# A nanobody against a helix-turn-helix protein

The nanobody covered a patch of helices and connecting loops on a DNA-binding helix-turn-helix protein from Bacillota. This surface offered two glutamates and a phenylalanine on one helix, a loop with backbone groups available for hydrogen bonding, and a nearby tyrosine and lysines.

Target sequence: MIKMDKIEVKFGHRIKELRLKQNISQEELAFRCGLSKNYISDVERGTRNVSLKSIEKIANGFAVNLKELFDFK

Starting nanobody: EVQLVESGGGVVQPGRSLRLSCAASGFTISSDRMHWVRQAPGKGLEWIGNIAPDGTTFYNPSLKSLVTISRDDSTNTLYLQMNSLRAEDTAIYYCARQYVPASGESAETYWGKGTLVTVSS

The predicted pose of the binder on its target:
């Protein structure tokens, strides 16, 4: 079965994947990123079009570069 | 003026418990998420946990069994209870207010001055 997810959904899945690998909660990630917890939750669910500035904040919160952040198909 | 003043730090023996306080002024402590964060010598910041406006608490999984966050709204004071203290718990402990403007996206973080806890025999 072939499934074509929207970019927001693919990004949200990647963010959740990275967060779980680092063993941190959405609360901690939000704090690290300087973003609200509700915003992080929305991003992970794929319901929000994430701005470039927020993408940078998220990369910094994980301490990864953008290449690593976008390492998904 | 928003101010956060931590207290209760000092030298404590391993295995003991300690309660830290964070006196808040310039805002109502129950209006925002309030965080505890620590920084051990030569290390980065480590998030301990927070308490949401509705009183729900969230913890760093690595510390969950060792710490409890609580809040006294009548005195506008945040607390961190730490149990079974170890040498690796030596750090400067900060409370932080996370203010979320009406946009709901970004957060502004206000930091206290910190209180030093030294766990030493």
């Amino acid at each position: 079965m072939i499934k074509m997810d929207k970019i927001e959904v693919k990004f949200g899945h990647r963010i959740k994947e990275l967060r779980l690998k680092q063993n941190i909660s959405q609360e901690e990630l939000a704090f690290r990123c300087g973003l609200s917890k509700n915003y992080i939750s929305d991003v992970e669910r794929g319901t929000r079009n994430v701005s470039l500035k927020s993408i940078e904040k998220i990369a910094n919160g994980f301490a990864v570069n953008l290449k690593e952040l976008f390492d998904f198909k | 003026e928003v101010q956060l003043v931590e207290s209760g730090g000092g030298v404590v023996q391993p295995g003991r418990s300690l309660r830290l306080s964070c006196a808040a002024s310039g805002f109502t402590i129950s209006s925002d998420r309030m965080h505890w964060v620590r920084q051990a010598p030569g290390k980065g910041l480590e998030w301990i946990g927070n308490i949401a406006p509705d009183g729900t608490t969230f913890y760093n999984p690595s510390l969950k069994s060792l710490v409890t966050i609580s809040r006294d709204d009548s005195t506008n004071t945040l607390y961190l209870q730490m149990n079974s203290l170890r040498a690796e718990d030596t750090a400067i402990y900060y409370c932080a207010r996370q203010y979320v403007p009406a946009s709901g996206e970004s957060a502004e973080t206000y930091w206290g001055k910190g209180t030093l806890v030294t766990v030493s025999s």

Residues are numbered sequentially along each chain, not by an antibody scheme. All structures and binding outcomes were computer predictions, not measurements.

In the starting design, binder Arg33 formed a salt bridge with target Glu27, which also took a hydrogen bond from binder Asn50 and lay against binder Trp47 and Phe58. Target Phe31 was surrounded by the binder's His35, Val37, Trp47, Ala96, Thr109 and Trp111. The third binding loop, CDR3, followed the target loop from Gly34 to Ser36 and reached target Tyr39, Ser54 and Lys57.

Each variant was built on and compared with the baseline, the best design up to that point. All swaps were in the binder.

## 1. R33Y and E105D

With R33Y in CDR1 and E105D in CDR3, predicted binding was reduced, and the baseline stayed. Tyrosine lacked the charge that had paired Arg33 with target Glu27. Aspartate shortened a side chain that had hydrogen-bonded to target Tyr39 and Ser54. Either loss may have mattered, but the variant could not be placed reliably on the target.

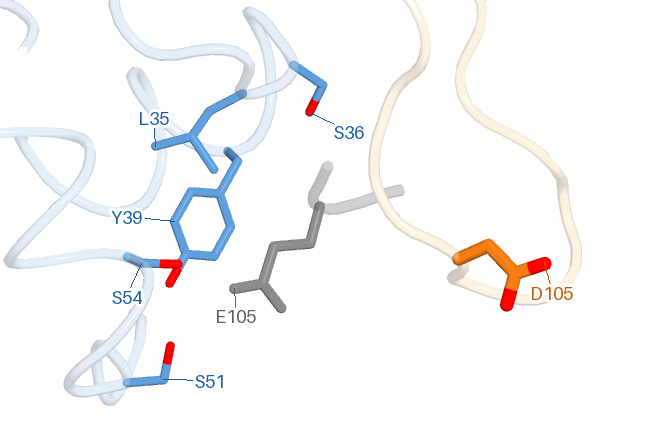
E105D is overlaid on the earlier design's pose near target Ser36, Tyr39 and Ser54, with the old side chain gray, the new one orange and target residues blue. Dashes in these pictures mark polar contacts in a single prediction; a bond that most other predictions lack is treated as absent in the text.

## 2. N50S and G104S

N50S in CDR2 and G104S in CDR3 improved predicted binding, and both entered the baseline. Ser50 kept the hydrogen bond to target Glu27 and also packed against it. Ser104 only grazed target Ser36, where glycine had made a backbone hydrogen bond, and binder Ala107 lost its packing against target Leu35. These contacts did not readily explain the gain.

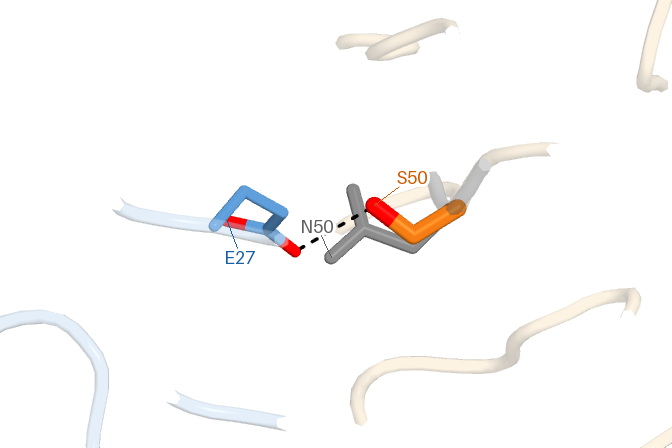
N50S is shown beside target Glu27.

## 3. S50N and S106D

S50N and the CDR3 swap S106D left predicted binding about the same, so neither was kept. Asn50 engaged target Glu27 much as serine had. Asp106 replaced a hydrogen bond to target Lys57 with a salt bridge, and binder Ala107 regained contact with target Leu35. The new charge pair may have offered little because charged groups give up favorable interactions with water when they meet.

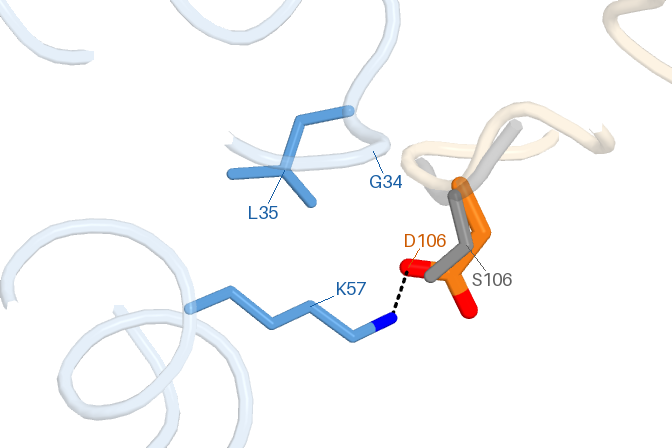
S106D is shown with target Gly34, Leu35 and Lys57.

## 4. R33Y and E105P

R33Y with E105P was expected to hurt binding greatly and was set aside. Tyr33 lay against target Glu27 and Lys37 without arginine's salt bridge. Pro105 preserved the backbone bond to target Ser36 and packing against Tyr39, but lost glutamate's hydrogen bonds to Tyr39 and Ser54. Binder Ser50 and Thr109 also lost contact with target Glu27 and Phe31, respectively, suggesting a disturbance beyond the swapped positions.

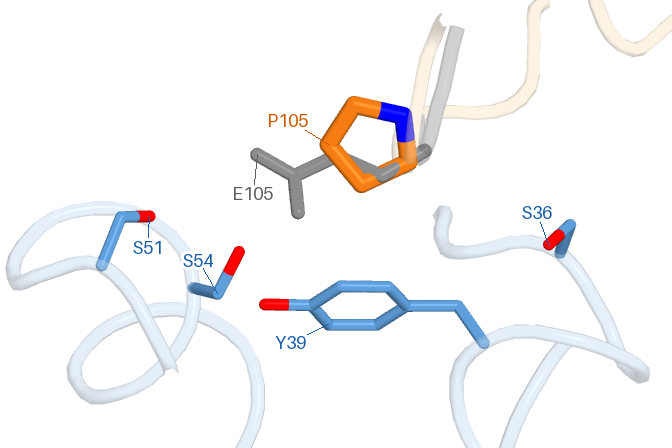
E105P is shown among target Ser36, Tyr39, Ser51 and Ser54.

## 5. H35G and E105D

Predicted binding fell sharply with H35G in CDR1 and E105D, and the baseline held. Glycine removed the ring that had rested against target Phe31, probably leaving a gap. Asp105 exchanged the hydrogen bonds to target Tyr39 and Ser54 for a salt bridge with target Arg48, while binder Gln98 lost its bond to the backbone of target Leu35. The added salt bridge apparently could not offset the losses.

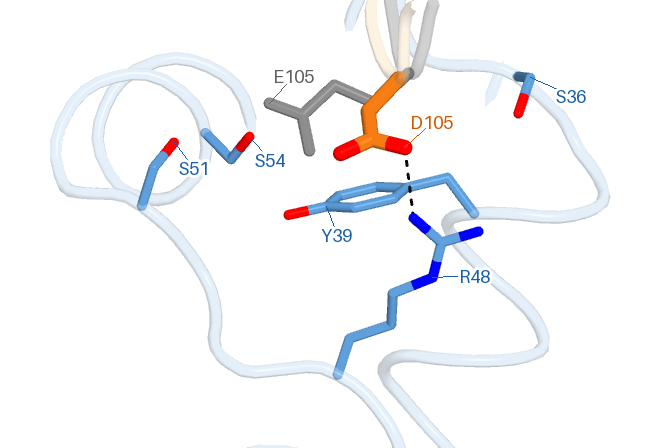
E105D is shown with target Ser36, Tyr39, Arg48 and Ser54.

## 6. R33L and T109P

R33L and the CDR3 swap T109P greatly reduced predicted binding and were dropped. Arg33 had paired with target Glu27, and Thr109 had touched target Phe31. No dependable pose emerged, so the new contacts were unknown. Leucine could not supply the charge, and proline may have strained the end of CDR3.

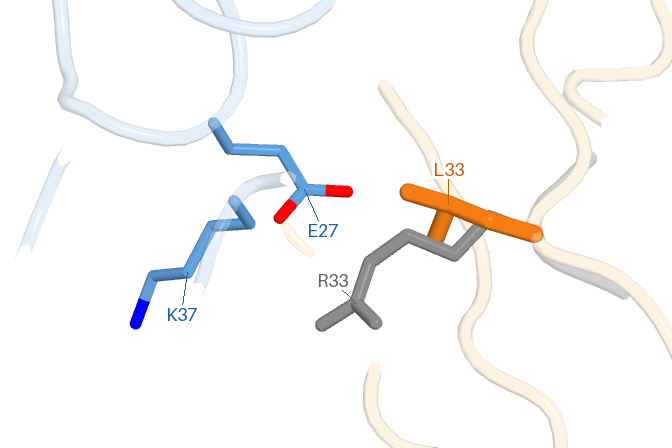
R33L is laid onto the earlier design's pose beside target Glu27 and Lys37.

## 7. F58L and S106G

Combining F58L in CDR2 with S106G was expected to hurt considerably, leaving the baseline in place. Phe58 had rested against target Glu27, and Ser106 had hydrogen-bonded to target Lys57. Glycine removed the hydroxyl and may have loosened CDR3, but the modelled complex was too uncertain to show what either new residue did.

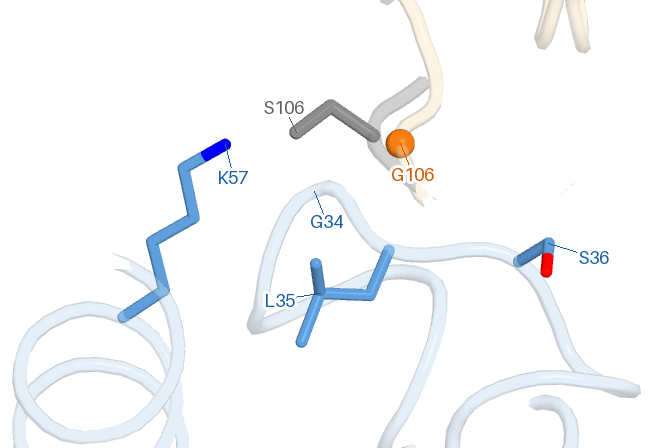
S106G is shown near target Gly34, Leu35, Ser36 and Lys57.

## 8. A96L and Q98I

The CDR3 swaps A96L and Q98I strongly reduced predicted binding and were not kept. Leucine may have crowded target Phe31 where the small Ala96 had fitted. Isoleucine had no polar group to replace the bond from Gln98 to the backbone of target Leu35. Without a trustworthy pose, both explanations remained inferences.

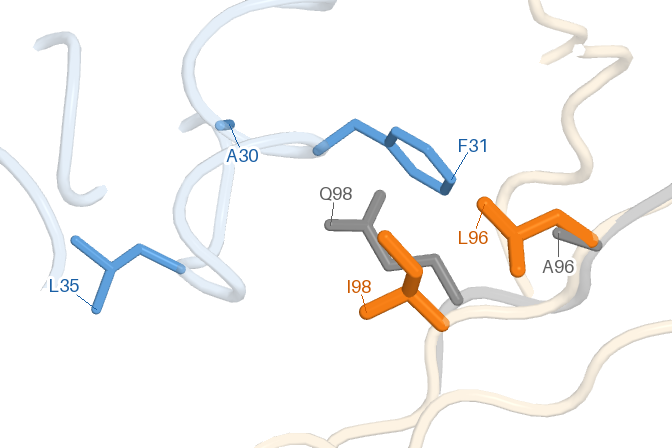
Q98I and A96L are overlaid on the earlier design's pose near target Ala30, Phe31 and Leu35.

## 9. S50N and F58N

S50N together with F58N was expected to help, and this variant became the baseline. Asn50 retained the hydrogen bond to target Glu27, and Asn58 packed against that residue as phenylalanine had. A small polar amide may have suited the charged carboxylate better than an aromatic ring did, although F58N was not tested alone.

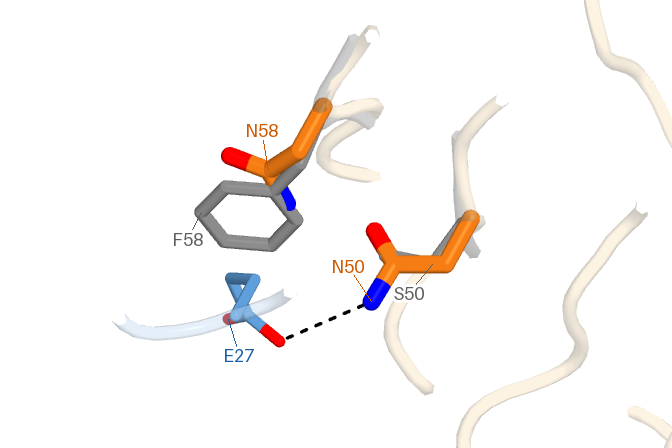
S50N and F58N are shown with target Glu27.

## 10. S103G and T109I

With S103G and T109I in CDR3, predicted binding was improved, and both were carried forward. Position 103 made no lasting target contact before or after. Ile109 lay against target Phe31, as threonine had, but offered a larger, wholly nonpolar side chain. That plausibly suited the ring, though glycine could also have helped by letting the loop relax.

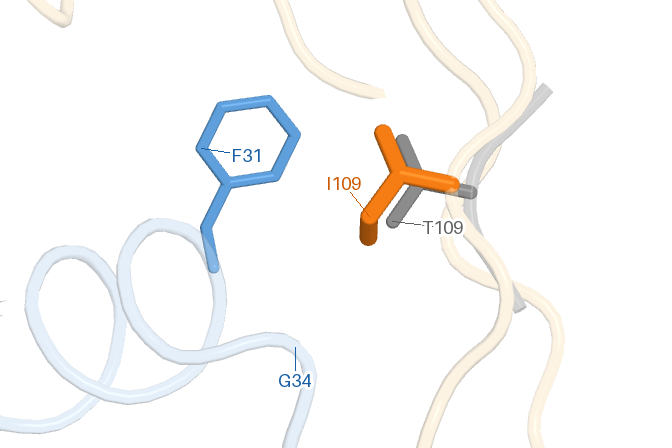
T109I is shown beside target Phe31 and Gly34.

## 11. R33Y and P53V

R33Y and the CDR2 swap P53V brought a large reduction in predicted binding and were discarded. In this baseline, Arg33 touched target Lys37 as well as packing and pairing with Glu27. Tyr33 merely brushed Lys37, and binder Asn50 lost its hydrogen bond to Glu27. Neither residue at binder position 53 made steady contact, though replacing proline could have altered the loop's shape.

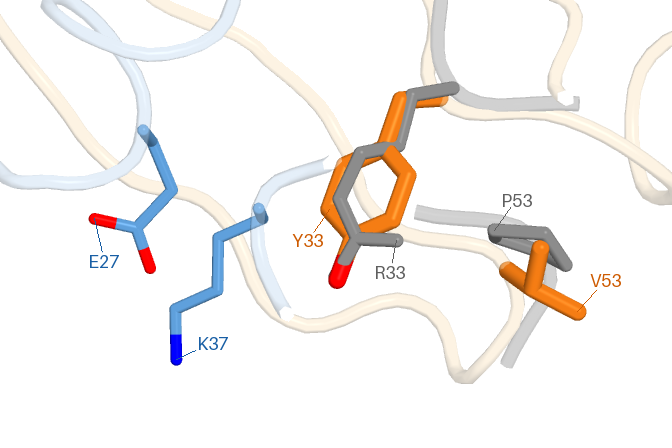
R33Y and P53V are shown with target Glu27 and Lys37.

## 12. N50Y and S106D

N50Y with S106D was expected to hurt badly, so the baseline remained. Asn50 and Ser106 had hydrogen-bonded to target Glu27 and Lys57, respectively, and their replacements could not be positioned with confidence. Since Asp106 had been tolerated in variant 3, crowding by the bulky Tyr50 seemed the likelier cause.

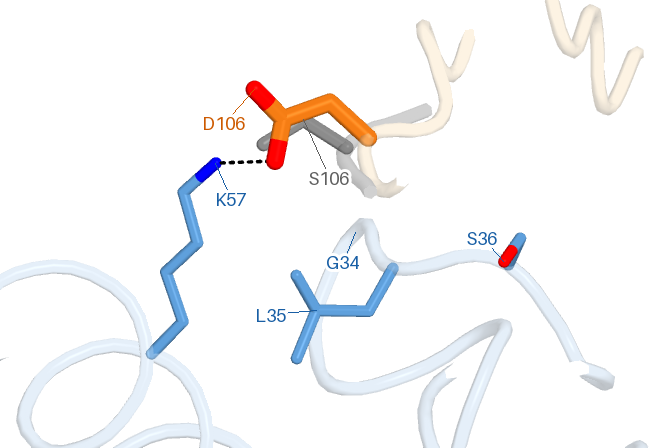
S106D is shown near target Gly34, Leu35, Ser36 and Lys57.

## 13. D54E and S106T

After D54E in CDR2 and S106T, predicted binding was essentially unchanged, and neither was adopted. Binder position 54 had no steady target contact with either acid. Thr106 lost the hydrogen bond to target Lys57 and only skimmed it and the neighboring target loop, suggesting that this bond was dispensable.

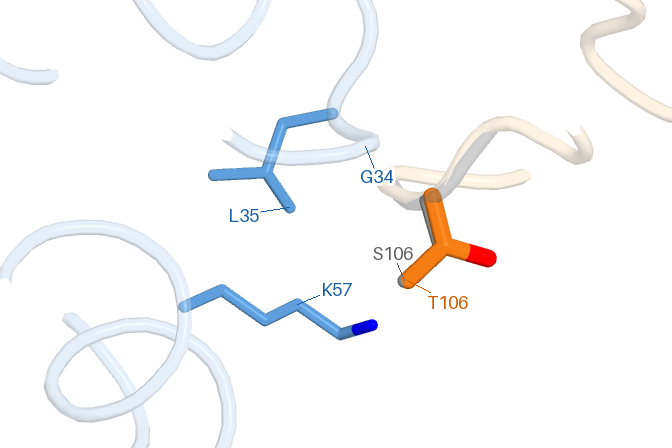
S106T is shown with target Gly34, Leu35 and Lys57.

## 14. R33Y and N58F

R33Y paired with N58F greatly reduced predicted binding, and the baseline stood. Phe58 still packed against target Glu27, but Tyr33 made no stable target contact, and binder Asn50 again lost its hydrogen bond. This recurring loss suggested that arginine both paired with Glu27 and held it in place for position 50. The return of Phe58 may have added to the cost.

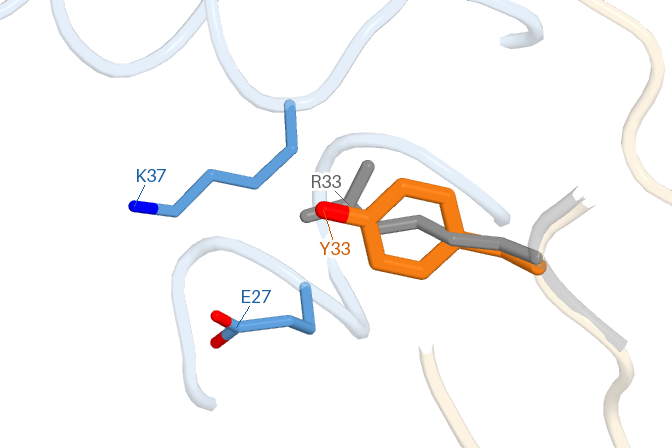
R33Y is shown beside target Glu27 and Lys37.

## 15. N50H and S106W

With N50H and S106W, predicted binding was much reduced, and both were left behind. His50 touched target Glu27 without hydrogen-bonding to it, and binder Arg33 lost its salt bridge there. Trp106 lay against target Lys53 and Lys57 in place of serine's hydrogen bond. The larger rings seemed to provide contact at the expense of polar pairing.

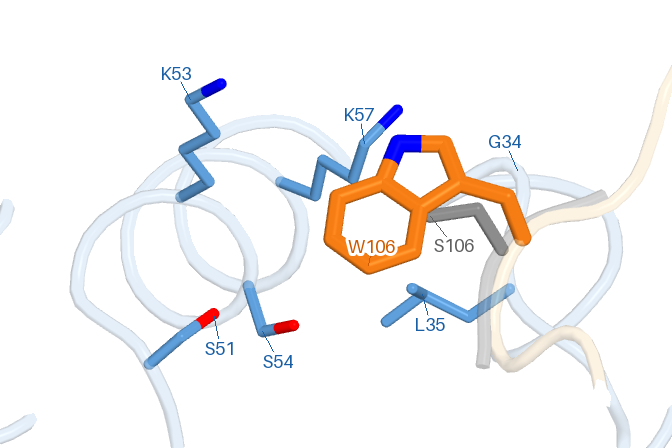
S106W is shown among target Gly34, Leu35, Lys53, Ser54 and Lys57.

## 16. N50S and S106I

N50S and S106I were together expected to hurt severely and were not retained. Ser50 preserved both the hydrogen bond and the packing with target Glu27, while Ile106 packed against target Lys57 without bonding to it. Serine had been tolerated at position 50 earlier, so a bulkier, nonpolar residue beside the lysine was the more plausible problem.

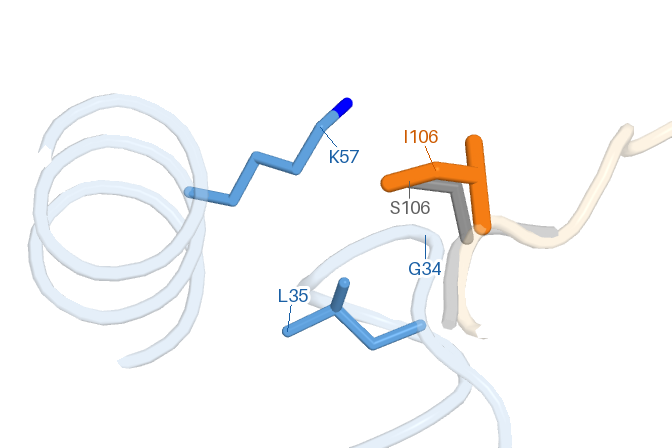
S106I is shown with target Gly34, Leu35 and Lys57.

## 17. V100A and S106T

V100A in CDR3 and S106T made little difference to predicted binding, and the baseline was kept. Ala100 touched target Ser36 as valine had, and Thr106 again traded the bond to target Lys57 for glancing contacts. Binder Ser104 gained a backbone hydrogen bond to target Ser36, while binder Ala107 lost packing against target Gly34. These small shifts may have balanced out.

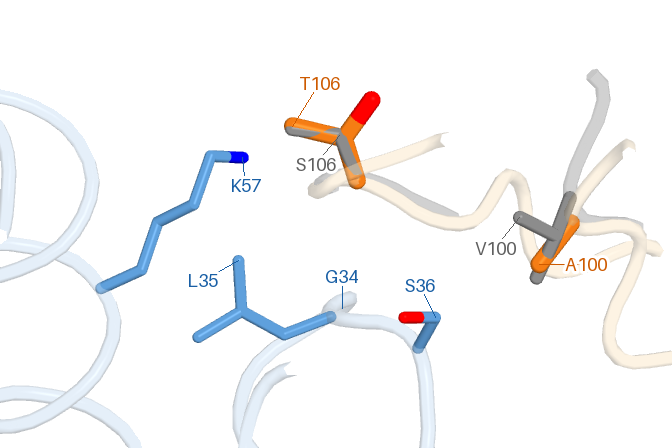
S106T and V100A are shown near target Gly34, Leu35, Ser36 and Lys57.

## What this target wants from a binder

The best design was variant 10, with predicted binding far better than the start and a confidently modelled interface. It carried F58N, S103G, G104S and T109I, with position 50 back at asparagine.

Final nanobody: EVQLVESGGGVVQPGRSLRLSCAASGFTISSDRMHWVRQAPGKGLEWIGNIAPDGTTNYNPSLKSLVTISRDDSTNTLYLQMNSLRAEDTAIYYCARQYVPAGSESAEIYWGKGTLVTVSS

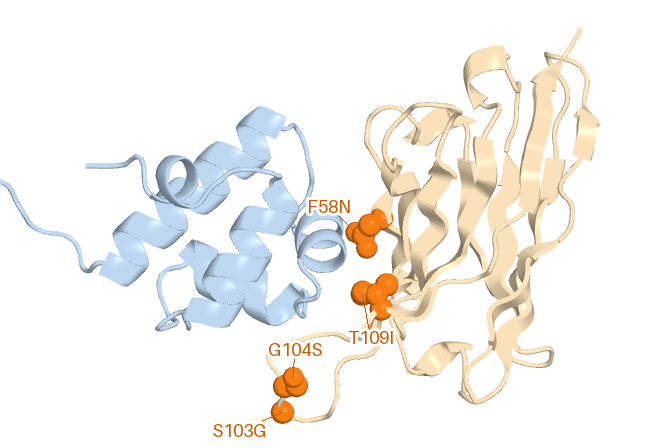
The final complex is shown with the target pale blue, the binder pale orange and the side chains that differ from the start as orange spheres.

Because swaps came in pairs, the preferences at single positions remained inferences. Around target Glu27, the predictions favored a positively charged Arg33, a small hydrogen-bonding asparagine or serine at binder position 50, and a polar Asn58. Every variant that replaced Arg33 or put a ring at position 50 fared worse.

Around target Phe31, they favored a snug, largely nonpolar pocket made of the binder's His35, Val37, Trp47, Ala96, Ile109 and Trp111. Variants that hollowed it with Gly35, enlarged a wall residue to Leu96 or introduced Pro109 were strongly disfavored.

Along the target loop, the favored binder kept hydrogen bonds from the Gln98 side chain and the backbones of Glu105 and Ala107, with the full-length glutamate against target Tyr39. Near target Lys57, binder position 106 accepted small polar or acidic residues, namely serine, threonine and aspartate, while the predictions went against variants with glycine, isoleucine or tryptophan there.